Designing a nanobody against a SAM-dependent methyltransferase domain

This site posed a problem of mixed chemistry: greasy side chains on strands lay beside loops with acidic groups and exposed backbone. A binder had to cover the nonpolar surface without leaving the polar groups short of partners. The target was an S-adenosylmethionine-dependent methyltransferase domain-containing protein from a Deltaproteobacteria bacterium, and the binder was a nanobody (VHH).

Target sequence: MRRVDGDSGLDHLAGPAIPDTLVVEEAGLRFLVRPAVGQKTGLFIDQREHRMRVGRCASGTEVINLFAYTGGFSVHAAAAGASRVTTVDIAPDAVADAKENFRLNGIPVDRHVFAVADAFAWKPHHPAGLVVCDPPNLSTGRKSDQRARSAYRDLATEAGRMTAEDGILATASCTARLSMERWTESVAEGLRKCGRWSWLWRAGEPPDHPVAQAHPEGRYLKFALAARLPS

Starting nanobody: QVQLVETGGGSVQAGDSLTLSCAASERLDSFNKIGWYRQVPGKEREPVAALYVGIDIPNYADSVEGRFTISRDNAKNTMYLRMSSLKPEDTAVYYCAARGRNLRDDENRYWGQGTQVTVSS

Here is the predicted structure of the unmutated complex.
């Protein structure tokens, strides 16, 4: 599609004007960023390794990306050769940017699905080989830890039902309210309601106490891959 | 059209090691998952070890974890199961298996013909 005027960059150097949009690169893929809108992109640095890992799971299979925002995981999956990527987000502008991000990478939009929908209520026609579930923080406000755990459990059940046997669920949380252990317990409880599962990989326990600063970026995001085992 | 051929089965004593091989007619990178199952007569086939190809992460049945290792050699289109500290209860026909990337298609499950492993006391 077209590059936006934000690439001129010279307004940045000459004064406080910020371009409306920029194009940035990650792992050879290009993404639209909207600095003045306070846009959150799929390019948060603490998600980069997870996006690449998800891409490695996507070749030749169908992918559902829930809470997709501007489609960071979706672009990685499609570029890696997913047969179809379904991108779901409630924000129409985010879904429009996800389509633009596909176009920026030469990915034909008409081979994929883009749904402006509430991922908590949305249902696919059939399960996918890879499901990505990166919800907003479900533990905001004055809610108890138990309500946060129930929310992550229930969402895991729904995402798990969308995941085919032999498929993979990639699931994440940005909450500081639950430890990695309690979050994974809640997810596992939810997944047991829809099948048999095994953890493949888990990362990103936020430090309750700053651990040695081996990674100055600070990994606060929880991320896990679970495999759905055949019955 | 995918073909999988196991070799390396045989009879051994408890405590011995044995390595099974499985040659595939296609690139191993073309599959979603590769692995090994086993079957004791009169019982259903059970999973032993799996490797999720895209992320190269193995997964093992509890009964063999720490004793068995799945691996592969992509240049030879061959996967392996190294079995150590074998026990009589490991006696079974061992099948290699592969799962194609279109997980909507149950026909994308491929099986070898099986190789007998017998572990004597």
């Amino acid at each position: 599609m077209r590059r936006v005027d934000g690439d001129s960059g010279l307004d940045h150097l000459a004064g406080p004007a910020i371009p409306d949009t920029l194009v940035v690169e990650e792992a050879g893929l290009r993404f639209l960023v909207r600095p003045a809108v306070g846009q959150k992109t799929g390019l948060f640095i603490d998600q980069r390794e997870h996006r690449m890992r998800v891409g490695r799971c996507a070749s030749g299979t169908e992918v559902i990306n829930l809470f997709a925002y501007t489609g960071g995981f979706s672009v990685h999956a499609a570029a890696a050769g997913a047969s179809r990527v379904t991108t779901v987000d409630i924000a129409p502008d985010a879904v429009a940017d996800a389509k633009e991000n596909f176009r920026l990478n030469g990915i034909p939009v008409d081979r994929h699905v883009f749904a402006v929908a509430d991922a908590f209520a949305w249902k696919p026609h059939h399960p996918a080989g890879l499901v990505v579930c990166d919800p907003p923080n479900l533990s905001t406000g004055r809610k108890s830890d138990q309500r946060a755990r129930s929310a992550y459990r229930d969402l895991a059940t729904e995402a798990g039902r969308m995941t085919a046997e032999d498929g993979i669920l990639a699931t994440a949380s940005c909450t500081a309210r639950l430890s990695m252990e309690r979050w994974t317990e809640s997810v596992a409880e939810g997944l047991r309601k829809c099948g048999r599962w095994s953890w493949l990989w888990r990362a990103g326990e936020p430090p309750d106490h700053p651990v040695a600063q081996a990674h100055p970026e600070g990994r606060y995001l929880k991320f896990a891959l679970a495999a759905r085992l055949p019955s | 059209q995918v073909q999988l051929v196991e070799t390396g089965g045989g009879s051994v004593q408890a405590g011995d090691s044995l390595t099974l091989s499985c040659a595939a007619s296609e690139r191993l990178d073309s599959f979603n998952k590769i692995g090994w199952y086993r079957q004791v007569p009169g019982k259903e086939r059970e999973p032993v070890a799996a490797l999720y190809v895209g992320i190269d992460i193995p997964n093992y049945a509890d009964s063999v974890e720490g004793r068995f290792t799945i691996s592969r050699d992509n240049a030879k289109n061959t996967m392996y199961l190294r079995m150590s500290s074998l026990k009589p209860e490991d006696t079974a026909v061992y099948y290699c298996a592969a799962r194609g990337r279109n997980l909507r298609d149950d026909e994308n499950r491929y099986w070898g013909q099986g190789t007998q492993v017998t572990v004597s006391s």

Residues are numbered sequentially along each chain, not by an antibody scheme. Nothing was assayed: all structures were predicted, and each verdict came from a computed assessment of the interface.

In the starting model, the nanobody's K33, R99 and R109 formed salt bridges with target D166. Its CDR2 lay across the target's I168, L200, W201 and A227, while CDR3 reached the loop from S59 to T61. Each round made one change to the current lead, initially the starting design.

Round 1. G54E replaced a CDR2 glycine that only grazed target R56. The modelled interface deteriorated, and the change was dropped. The glutamate rested against R56 but formed no salt bridge. It may have crowded the spot, or the loop may have needed glycine's backbone freedom.

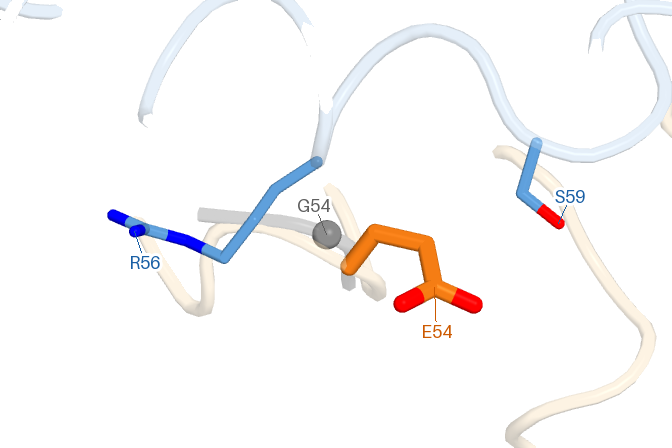
G54E near target R56 and S59, with the old side chain gray, the new one orange and target residues blue. Throughout, dashed lines are the polar contacts of just the one model drawn; the discussion ignores those that don't recur across predictions.

Round 2. R101P changed a CDR3 arginine that touched target S59 and G60, hydrogen-bonded to the S59 backbone, and bonded to T61 through its own backbone. This was expected to help, and the variant became the current lead. Proline gave up S59 but kept the G60 contact and the bond to T61. Its ring plausibly steadied the loop in a suitable shape, outweighing the lost contacts.

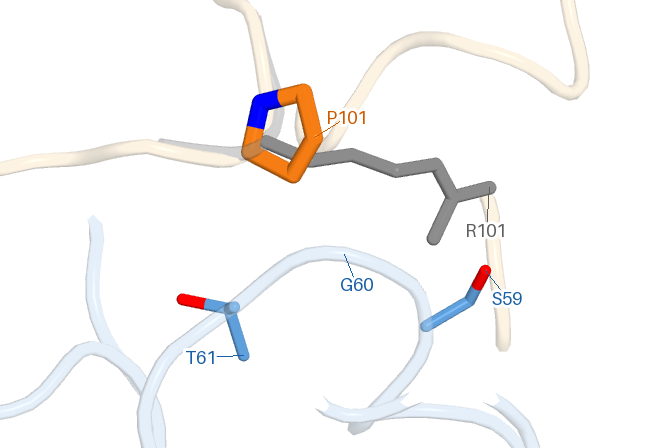
R101P beside target S59, G60 and T61.

Round 3. G54P returned to the glycine at the edge of target R56. The change was expected to hurt and was not kept. Proline made closer contact with R56, as glutamate had. That two such different residues both lost ground suggested a need for glycine's small size or flexibility.

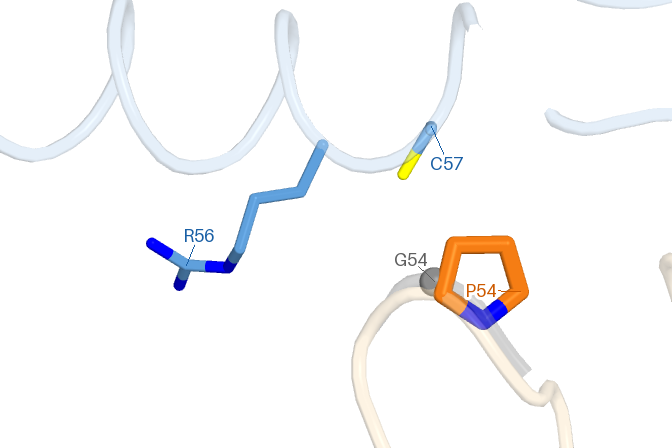
G54P with target R56 and C57.

Round 4. L103D put an acid in place of a CDR3 leucine nestled against target G129, A164 and D166. The modelled interface deteriorated sharply, so leucine stayed. Aspartate found no stable contact, and two hydrogen bonds disappeared elsewhere: nanobody N32 to the target's D166 backbone, and nanobody P101 to target T61. Probably the leucine had anchored the loop in a spot where shedding water was too costly for a charged group.

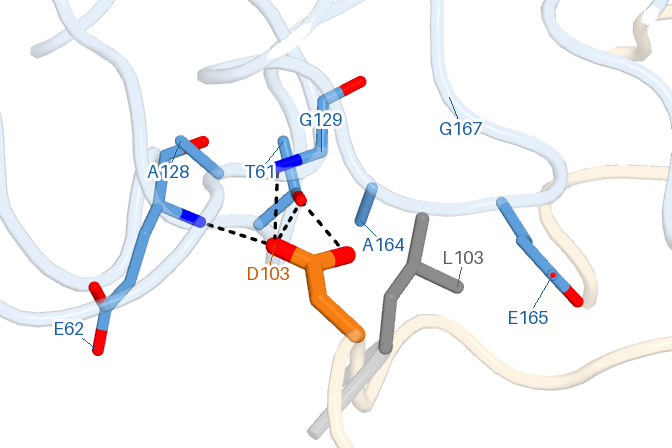
L103D amid target T61, E62, G129, A164 and their neighbours.

Round 5. N32F replaced a CDR1 asparagine that hydrogen-bonded to the backbone of target D166. The modelled interface improved, and this design, carrying R101P and N32F, became the current lead. The ring settled against target T61, G167 and I168. Nanobody Y52 now touched D166 and bonded to its backbone, while nanobody N59 gained contact with target L200. The likely benefit was covering nonpolar surface that asparagine had left unused.

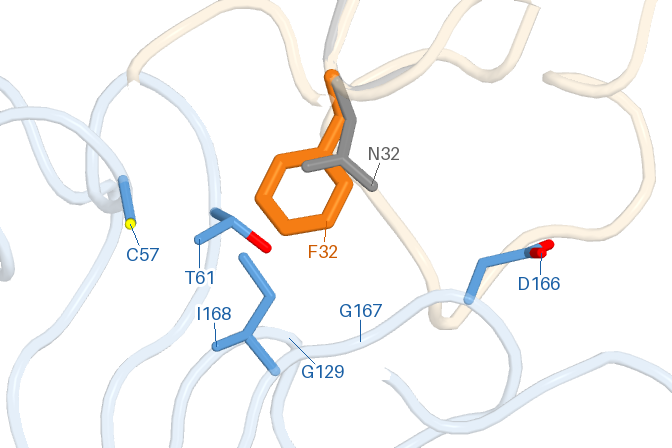
N32F with target T61, D166, G167, I168 and nearby residues.

Round 6. R104T shortened a CDR3 arginine that, in the current lead, formed a salt bridge with target E62, touched and hydrogen-bonded to H126, and sat near the like-charged R84. The modelled interface was about as good as before, and the change was not adopted. Threonine only brushed H126 and P127. Nanobody Y52 lost its contacts with target D166, and L103 its contact with target A164. Repulsion from R84 may have been offsetting the arginine's favorable interactions.

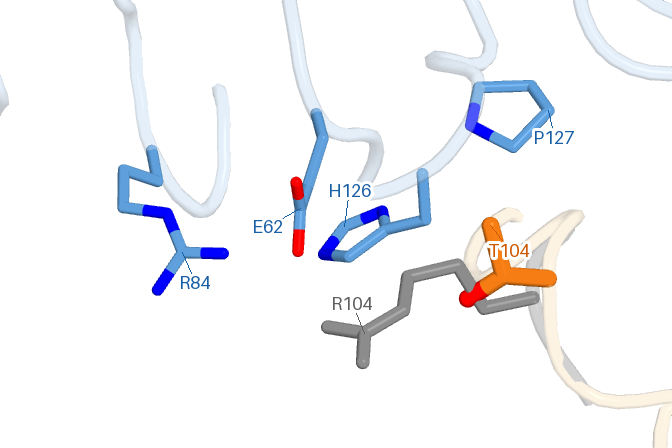
R104T near target E62, R84, H126 and P127.

Round 7. E107G removed a CDR3 glutamate that had no stable contact with the target. The change was expected neither to help nor to hurt, and the current lead stood. Glycine made no contact either, so the position seemed to lie outside the interface.

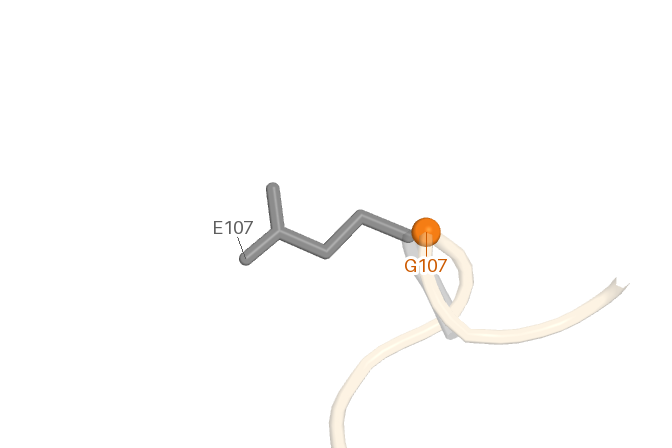
E107G, with no target residue close enough to be drawn.

Round 8. D106S altered the neighbouring CDR3 aspartate, which also had no lasting partner on the target. The prediction hardly moved, and aspartate was retained. Serine likewise stayed clear of the target, suggesting that this charge mattered little to the interface.

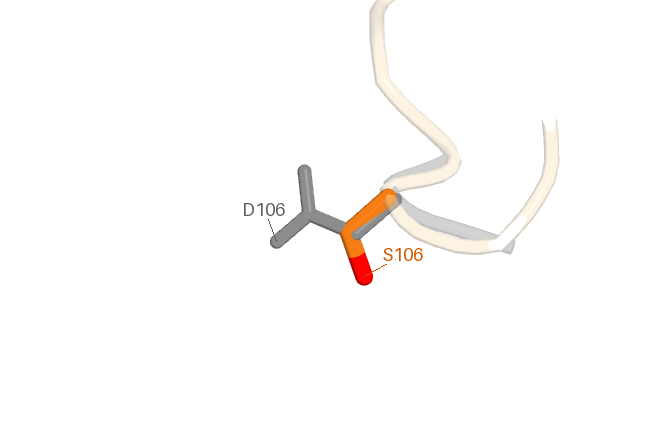
D106S, with no target residue near enough to show.

Round 9. L103K placed a positive charge where the nanobody's leucine met target G129, A164 and D166. It was expected to hurt badly and was discarded. Lysine only skimmed target G60. Nanobody P101 lost its bond to target T61, and R104 moved away from target E62 and R84. With both charges faring so poorly, the likeliest requirement was a nonpolar side chain to seat CDR3, despite the acid next door.

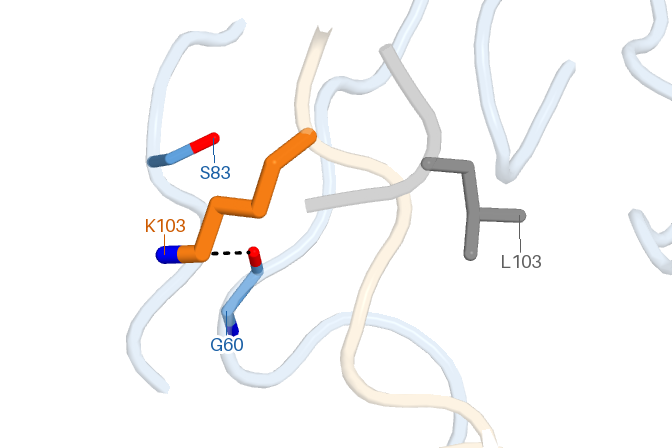
L103K with target G60 and S83, the old binder laid onto the new pose.

Round 10. Y52I replaced a CDR2 tyrosine that touched target D166, I168, L200 and A227 and hydrogen-bonded to the D166 backbone. The modelled interface deteriorated, and tyrosine was kept. Isoleucine reached only I168 and L200, and nanobody K33 lost its close packing with D166. The hydrogen bond had also vanished in round 6 without evident cost, so the ring's broader reach was probably the greater loss.

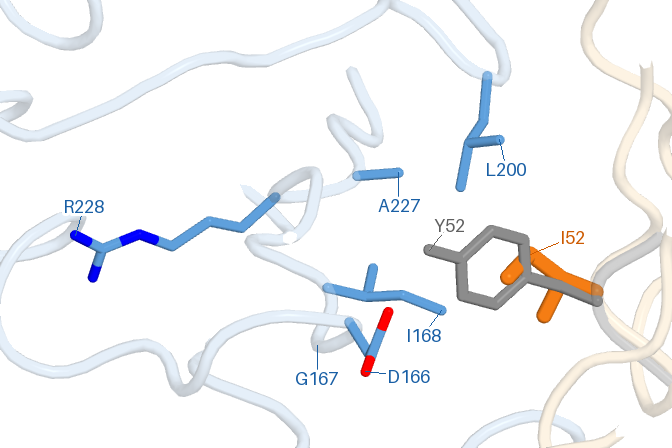
Y52I against target D166, I168, L200, A227 and adjacent residues.

Round 11. R104L put a nonpolar residue in place of the CDR3 arginine that engaged target E62 and H126 near R84. The modelled interface held level, leaving the current lead in place. Leucine lay against H126 and P127, while nanobody K33 and Y52 lost packing with target D166 and Y52 lost its hydrogen bond. As with threonine, the E62 salt bridge appeared dispensable.

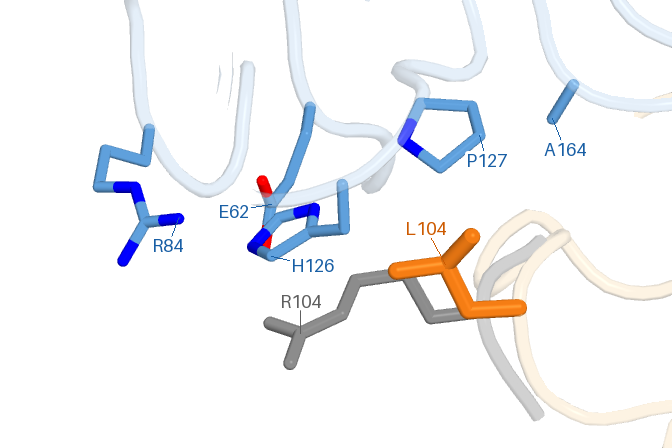
R104L among target E62, R84, H126, P127 and A164.

Round 12. F32W enlarged the CDR1 ring that covered target T61, G167 and I168. No clear gain or loss was predicted, so phenylalanine remained. Tryptophan kept those contacts, added C57, G129 and D166, and hydrogen-bonded to the D166 backbone. However, nanobody Y52 lost its own bond there, and both it and K33 lost packing with D166. The larger ring seemed to trade one set of contacts for another.

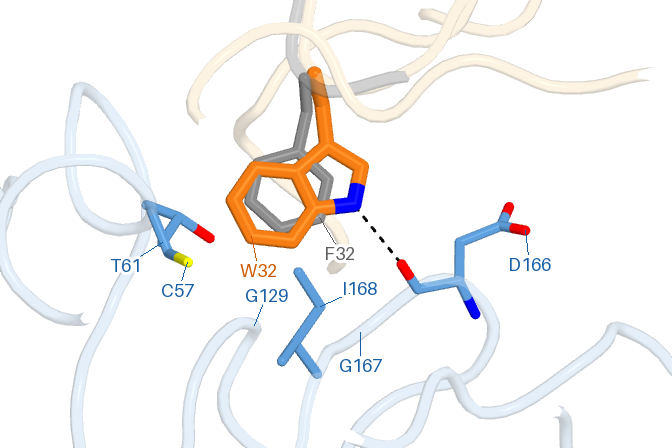
F32W with target C57, T61, G129, D166, G167 and I168.

Round 13. I57E introduced an acid where a CDR2 isoleucine rested on target L200 and W201. The effect was expected to be negligible, and the change was not carried forward. Glutamate made only glancing contact with that pair, and nanobody K33 and Y52 lost the same D166 contacts as in round 12. Nanobody I55 picked up target L200 and L225, which may have compensated.

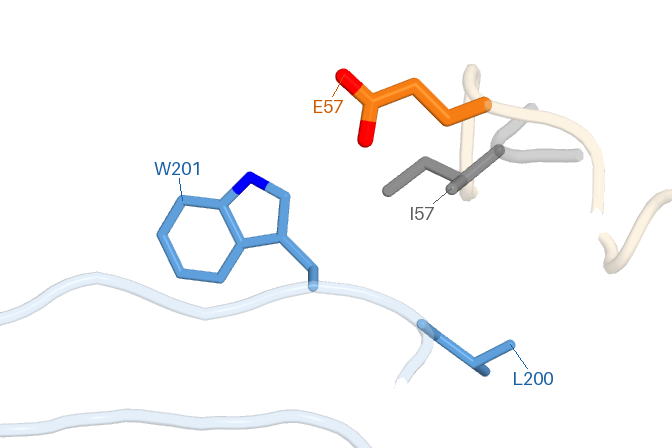
I57E beside target L200 and W201.

Round 14. R109P removed a CDR3 arginine that formed a salt bridge with target D166. The modelled interface neither improved nor deteriorated appreciably, and the current lead was unchanged. Proline had no stable target contact. Nanobody I55 gained target L200 and L225, while N59 lost L200. With the nanobody's K33 and R99 already paired with D166, a third positive charge was perhaps redundant.

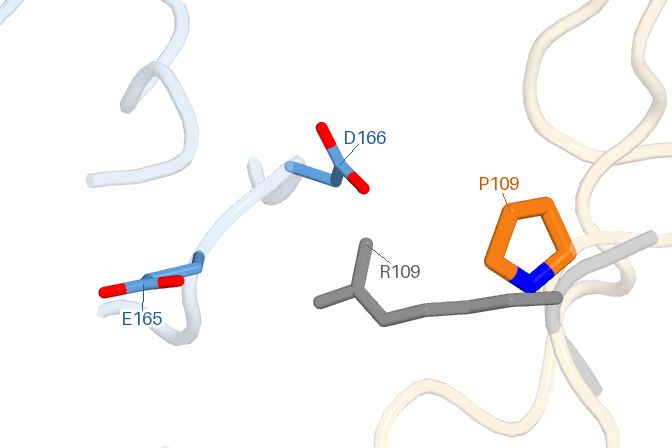
R109P near target E165 and D166.

Round 15. N59H changed a CDR2 asparagine that hydrogen-bonded to target S198 and touched L200. The prediction came out much the same, and asparagine stayed. Histidine preserved the hydrogen bond and leaned on S198 instead of L200, apparently doing an equivalent job.

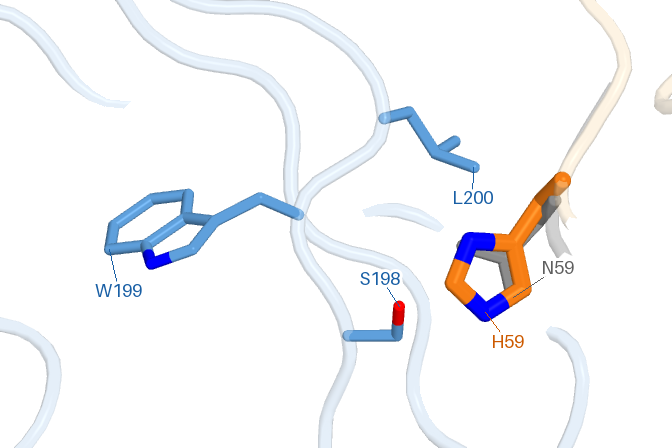
N59H alongside target S198, W199 and L200.

The best design overall carried R101P and N32F. Its modelled interface was far better than the starting one and was predicted with confidence, although real binding remained untested.

Final nanobody: QVQLVETGGGSVQAGDSLTLSCAASERLDSFFKIGWYRQVPGKEREPVAALYVGIDIPNYADSVEGRFTISRDNAKNTMYLRMSSLKPEDTAVYYCAARGPNLRDDENRYWGQGTQVTVSS

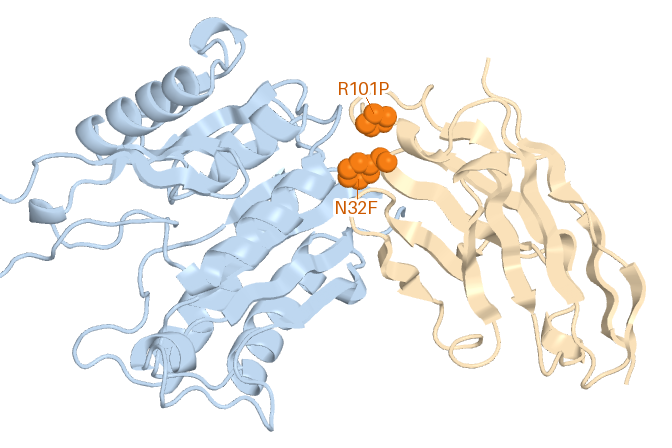
The final complex, with the target pale blue, the nanobody pale orange and side chains that differ from the start as orange spheres.

For this target, the predictions favored nonpolar and aromatic side chains around the D166 loop. Nanobody position 32 did best with a ring over target T61, G167 and I168, with phenylalanine and tryptophan about equal. Tyrosine at 52 spanned target D166, I168, L200 and A227, and leucine at 103 sat against target G129, A164 and D166. Proline was preferred to arginine at 101, beside target G60 and T61, and glycine was the best residue tried at 54.

The nanobody's K33 and R99 kept their salt bridges to target D166 but were never varied, so their importance was untested. Nanobody positions 57, 59, 104, 106, 107 and 109 tolerated the single changes tried. The predictions argued most strongly against a charge of either sign at 103, and also against glutamate or proline at 54 and giving up the ring at 52.